# Swaps in a nanobody against ThiS

Target, the thiamine biosynthesis protein ThiS from Pseudomonadota: MITLTLNGEELQLEDNTNIVQLLQKLNLENKRLAVEINQQIVSRSDFNHHILQNQDKVEIVQAIGGGCNNQKY

Starting nanobody (VHH): QVQLQESGGGLVQTGGSLRLSCKASGRTSSIQSVAWSRQAPGKQREFVASISWDGDNTYYSGSVKGRFTVSRDNAKETVYLQMNDLKPEDSAVYYCAALALSGSGTLSRFPFYWGRGTQVTVSS

Modelled complex:
Amino acid sequence: MITLTLNGEELQLEDNTNIVQLLQKLNLENKRLAVEINQQIVSRSDFNHHILQNQDKVEIVQAIGGGCNNQKY
Amino acid sequence: QVQLQESGGGLVQTGGSLRLSCKASGRTSSIQSVAWSRQAPGKQREFVASISWDGDNTYYSGSVKGRFTVSRDNAKETVYLQMNDLKPEDSAVYYCAALALSGSGTLSRFPFYWGRGTQVTVSS
Repeated sequence: MITLTLNGEELQLEDNTNIVQLLQKLNLENKRLAVEINQQIVSRSDFNHHILQNQDKVEIVQAIGGGCNNQKY
Repeated sequence: QVQLQESGGGLVQTGGSLRLSCKASGRTSSIQSVAWSRQAPGKQREFVASISWDGDNTYYSGSVKGRFTVSRDNAKETVYLQMNDLKPEDSAVYYCAALALSGSGTLSRFPFYWGRGTQVTVSS
């Protein structure tokens, strides 16, 4: 089991959970969104390789209105 | 902007069943999904189950798969957690949380809205 912070709240998940699996658990897999882990944006191409670690600080950010760029601030 | 109220908890014997409800109010049209989590005394909050707001997609933790069913009633803006074959290790405060869109046309955080929790106690 790992414990991460998701949008400011602690949540325990199974070991070896990647970002795709996290998004599946949240029913967000097919949404236009960006994922920030420990204040760094993770590229969508890396979601299935990136294994979440204990104490990770995860922020999920939505992209609306033609969100074709996950670096838009 | 989204408020959640859990209900349906209580005391039940091992092998029994309970159905929890999570009623959403406020800006419910912005909700993308609802998740159930639970926290037992002295333990960290753990994921239990989730459902997309349209009801088509569900996910379950390994510890509850086959025993719990999450569902949604669109007309009542309510998500249910049907808990069958309950065990003492299922005893916890159960929370629902909504993940909602917060804005339009720009990047913004997905706010999580948490309910206050409902106690489930399974006696042996």

The site on ThiS takes in the end of a helix (Q24 to L26), the loop after it (N27, L28, K31), an N-terminal stretch from L6 to Q12, and the strand from E59 to A63, which leads into I64. All structures and outcomes here are computed predictions, and none comes from an experiment. Numbering is sequential along each chain and follows no antibody scheme. Every swap is in the nanobody, and each mutant is compared with the reference, the best design so far. The first reference is the starting nanobody, which cannot be placed reliably on ThiS.

Mutant 1. L101F, in CDR3, leaves predicted affinity about the same. The new ring lies against target Q62, but the larger hydrophobic side chain is evidently not enough alone, and the starting design remains the reference.

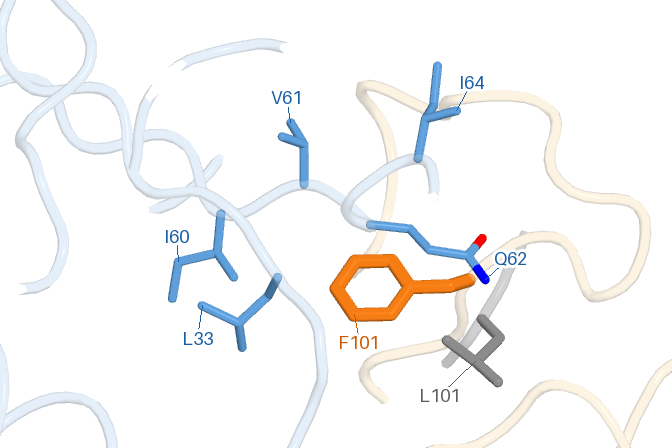
L101F near target I60, V61 and Q62, with the old side chain gray, the new one orange and target residues blue. The close-ups each come from a single predicted structure, whose polar contacts are dashed; the discussion ignores those that don't recur across predictions.

Mutant 2. S33A, in CDR1, has a neutral predicted effect and is not kept. With or without this hydroxyl the nanobody has no settled position, so there are no contacts to compare.

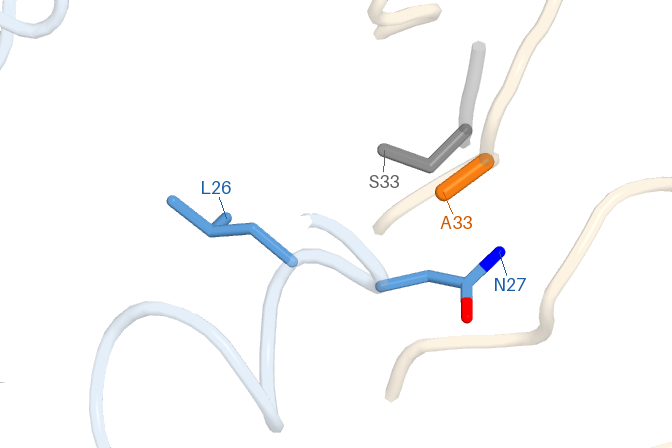
S33A beside target L26 and N27.

Mutant 3. With N57G, in CDR2, predicted affinity holds level. Glycine removes the amide and frees the backbone, but only grazes target N27. The reference stands.

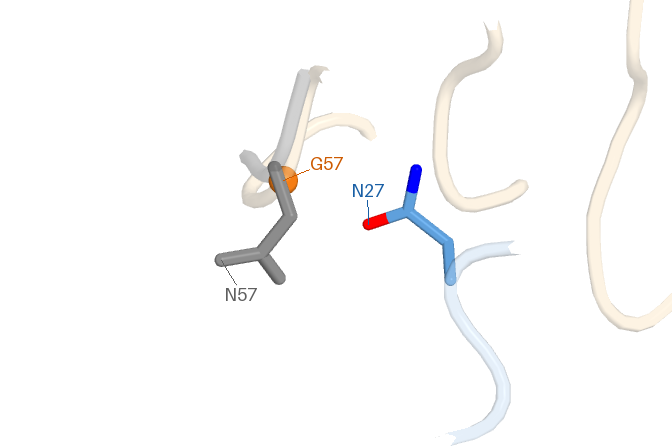
N57G with target N27.

Mutant 4. L101F/S108Q/P111T, all in CDR3, has a positive predicted effect and becomes the reference. The nanobody now takes a defined position along the target strand. F101 rests on target V61 and Q62, while Q108 forms a main-chain hydrogen bond with target Q62 and leans on target I64. T111 makes no consistent contact, though losing proline may let the loop reshape. L101F did little alone, which suggests that one or both of the other swaps are needed.

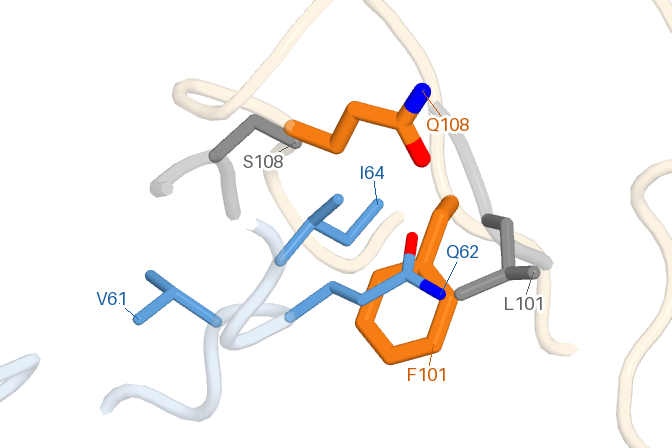
S108Q and L101F with target V61, Q62 and I64.

Mutant 5. Predicted affinity falls with S50Q/I51N/F101N. In the reference, S50 of CDR2 hydrogen-bonds to target N27 and the backbone of target K25, I51 brushes target N27, and F101 covers target V61 and Q62. The mutant has no reliable placement. Glutamine may be too long, and the asparagines replace hydrophobic side chains, but the blame cannot be divided.

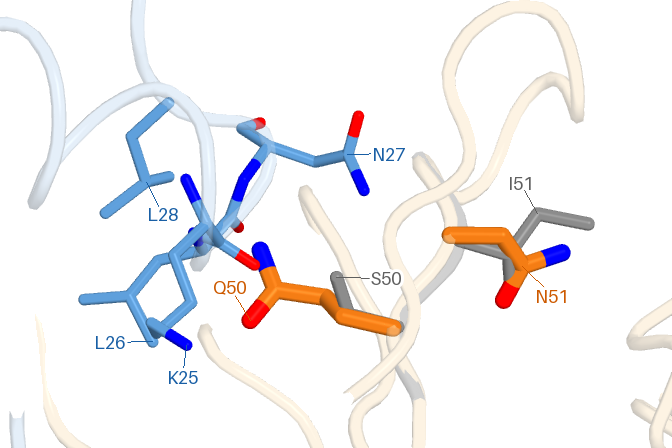
S50Q and I51N, overlaid on the reference pose, with target K25 to L28.

Mutant 6. N57S makes no appreciable difference to predicted affinity. Serine hydrogen-bonds to target N27, which asparagine only skimmed, and framework Q44 gains contact with target Q12. The new bond may merely replace one to water, and the swap is not carried forward.

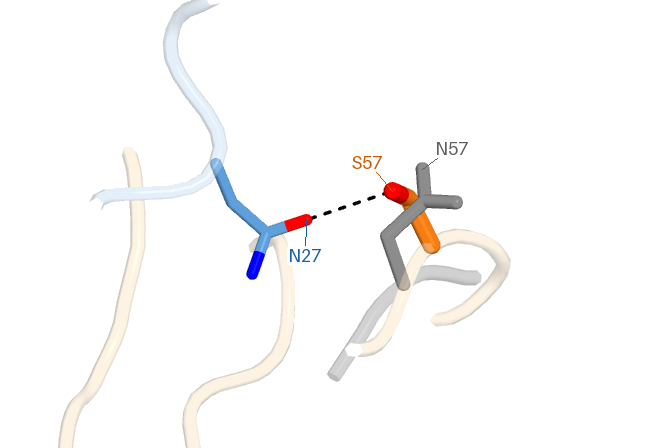
N57S next to target N27.

Mutant 7. For I51H/S52V/F110W the predicted effect is negative. In the reference, S52 sits against target N27, with I51 at the margin. F110 of CDR3 nestles among target N7, L28 and I60, its backbone bonding to the first and last of these. The mutant loses this defined arrangement. Tryptophan may overfill the space, although either CDR2 swap could also be responsible.

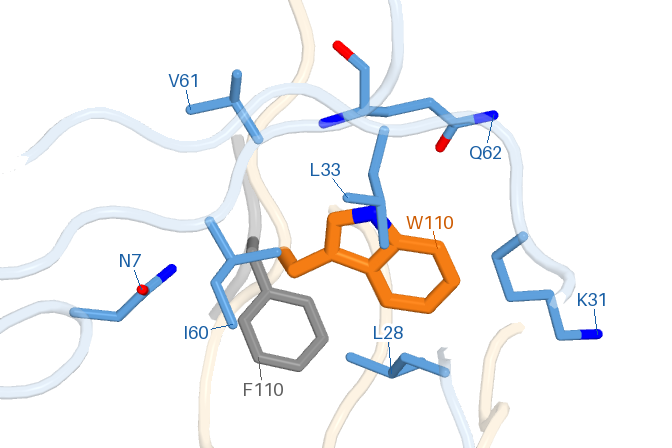
F110W among target N7, L28, L33 and I60.

Mutant 8. S52Y lowers predicted affinity. The small serine fits closely against target N27, whereas with tyrosine no dependable complex emerges. There is probably too little room for a ring between CDR2 and the target loop.

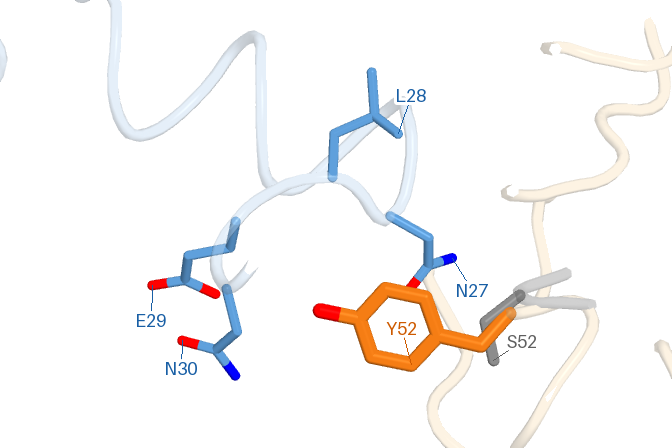
S52Y with target N27, L28, E29 and N30.

Mutant 9. Y59R, in CDR2, has a negative predicted effect. Tyrosine lies on target Q24 and K25 at the end of the helix, and the arginine mutant cannot be docked with confidence. Trading a flat ring for a flexible, positive side chain beside a lysine plausibly costs packing and adds repulsion.

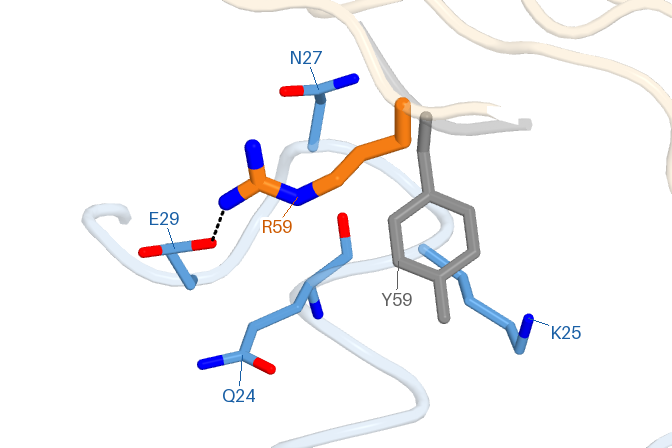
Y59R with target Q24, K25, N27 and E29.

Mutant 10. F101L restores the starting residue, and predicted affinity is essentially unchanged. Leucine still meets target Q62 but no longer target V61. Nearby, F110 exchanges packing on target N7 for target V61 and Q62, L99 reaches target L28, and S50 loses its backbone bond to target N27. The ring thus seems dispensable, which points again to S108Q or P111T in mutant 4. The reference keeps F101.

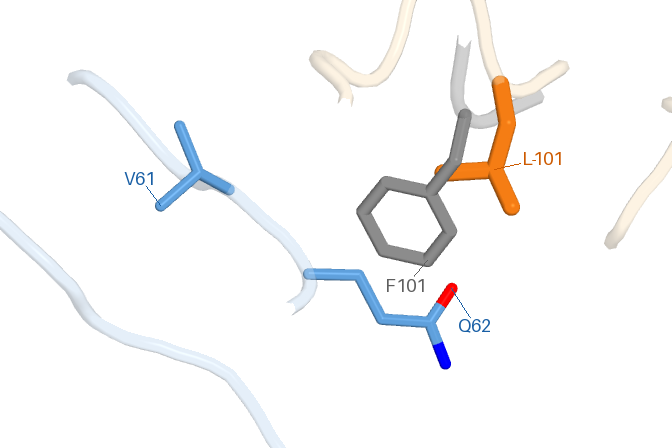
F101L beside target V61 and Q62.

Mutant 11. With Y59N/T106I/R109H, predicted affinity falls. The reference has Y59 on the target helix, T106 lightly touching target Q62 and I64, and R109 in a salt bridge with target E59; the mutant has no clear binding mode. Histidine, shorter and mostly uncharged, is a poor partner for glutamate, but losing the tyrosine ring could matter as much.

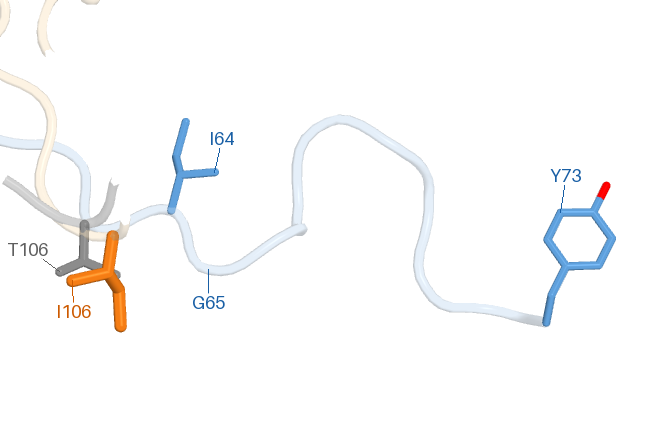
T106I with target I64, G65 and Y73.

Mutant 12. The predicted effect of S50D is negative. Serine bonds to the backbone of target K25 and to target N27, and with aspartate the placement becomes uncertain. A carboxylate cannot donate a hydrogen bond as a hydroxyl does, and its charge probably sits badly against the carbonyls at the helix end.

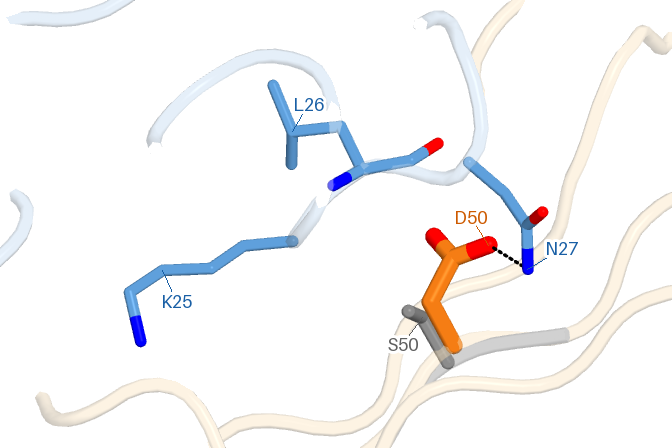
S50D with target K25, L26 and N27.

Mutant 13. Y59A brings predicted affinity down. Alanine removes the ring that covered target Q24 and K25, and the nanobody no longer settles on the site. Since no charge is introduced, lost packing is the simplest explanation shared with Y59R.

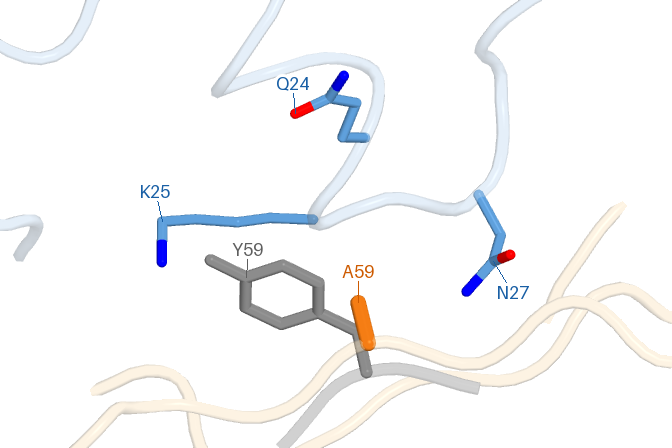
Y59A near target Q24, K25 and N27.

Mutant 14. S50Q/I51V/F112M has a negative predicted effect. It alters the S50 hydrogen-bonding position, its marginal neighbour I51, and the CDR3 ring that rests on target L6 and E9, leaving no trustworthy pose. Every mutant that replaces S50 has fared worse, which makes S50Q a suspect, though it is not isolated here.

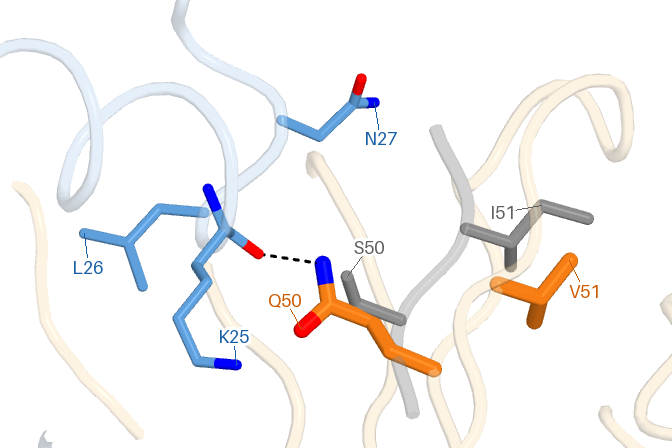
S50Q and I51V with target K25, L26 and N27.

Mutant 15. Predicted affinity stays about level with T106S, in CDR3. Where threonine hardly reached target Q62 and I64, serine makes a main-chain bond with the latter, and framework Q44 adds a hydrogen bond to target T3. These contacts bring no clear benefit, so T106 stays.

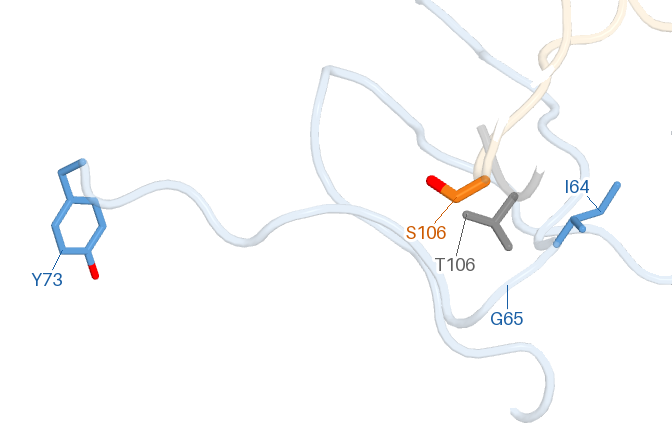
T106S beside target I64, G65 and Y73.

Mutant 16. With Q108G, predicted affinity falls. Glutamine paired its backbone with target Q62 and lay against target I64, while the glycine mutant has no well-defined position. Glycine can in principle make the same backbone bond, so lost side-chain packing or a floppier CDR3 is the likelier cause.

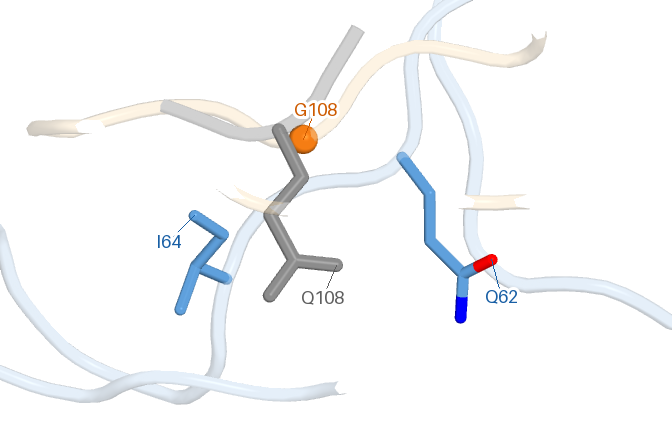
Q108G with target Q62 and I64.

Mutant 17. N57G, the swap of mutant 3, has a positive predicted effect on this background and joins the reference. Glycine, like asparagine, only grazes target N27, but nearby D54 gains a salt bridge with target K31, perhaps because the CDR2 turn bends more freely. Meanwhile, the main-chain bonds from Q108 and F110 to the target strand drop out, as does the R109 bridge to target E59, so contacts explain the gain only partly. The swap may help only once CDR3 has positioned the nanobody.

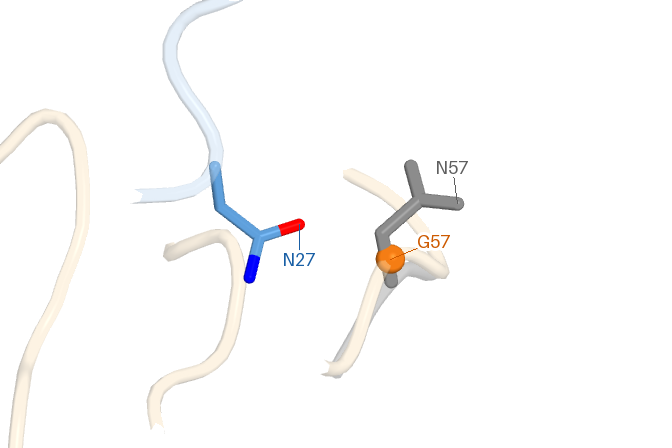
N57G beside target N27.

Mutant 18. With F110L, predicted affinity rises sharply, and this mutant becomes the reference. Leucine gives up the ring's packing on target N7 but keeps the backbone bond to it, still touches target L28 and I60, and recovers the main-chain bond with target I60. Along CDR3, F101 now reaches target I60, L107 meets target V61, and the T106 backbone pairs with target I64. A smaller aliphatic side chain probably lets the whole loop seat more closely on the strand.

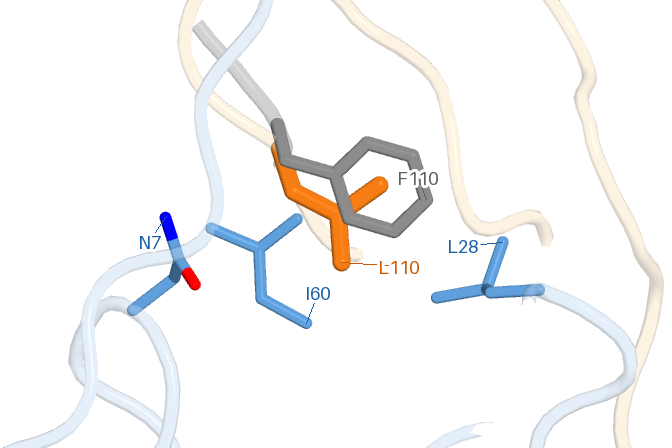
F110L among target N7, L28 and I60.

The best design overall is mutant 18, which carries N57G/L101F/S108Q/F110L/P111T and has a confidently modelled interface and far higher predicted affinity than the start.

Final sequence: QVQLQESGGGLVQTGGSLRLSCKASGRTSSIQSVAWSRQAPGKQREFVASISWDGDGTYYSGSVKGRFTVSRDNAKETVYLQMNDLKPEDSAVYYCAALAFSGSGTLQRLTFYWGRGTQVTVSS

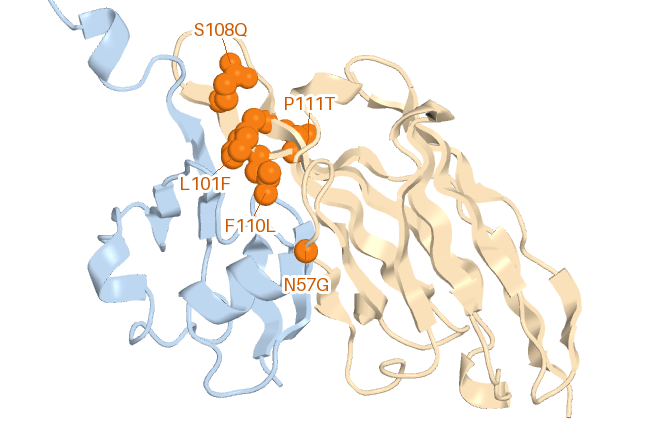
The final complex, with ThiS pale blue, the nanobody pale orange and side chains that differ from the start as orange spheres.

Against ThiS, the predictions favor a CDR3 that runs along the target strand, with binder positions 106, 108 and 110 pairing backbone to backbone with target I64, Q62 and I60. The clearest preference is for leucine over phenylalanine at 110, against target L28 and I60. Glutamine is preferred to glycine at 108, and 101 accepts either leucine or phenylalanine. T111 belongs to the favored loop, though its own contribution is untested. R109 pairs with target E59 and F112 covers target L6 and E9; both look worth keeping, although each is changed only alongside other swaps.

At the target's helix end and loop, the predictions favor small residues in CDR2 with an aromatic beside them: serine at 50 for hydrogen bonds to target K25 and N27, serine at 52 for a close fit, and tyrosine at 59 over target Q24 and K25. Once CDR3 is in place, they also favor glycine at 57, with D54 reaching target K31. They argue against aspartate at 50, a bulky ring at 52, removing the ring at 59 and, less certainly, tryptophan at 110. An extra hydrogen bond at the rim, as with serine at 57 or 106, does not by itself raise predicted affinity.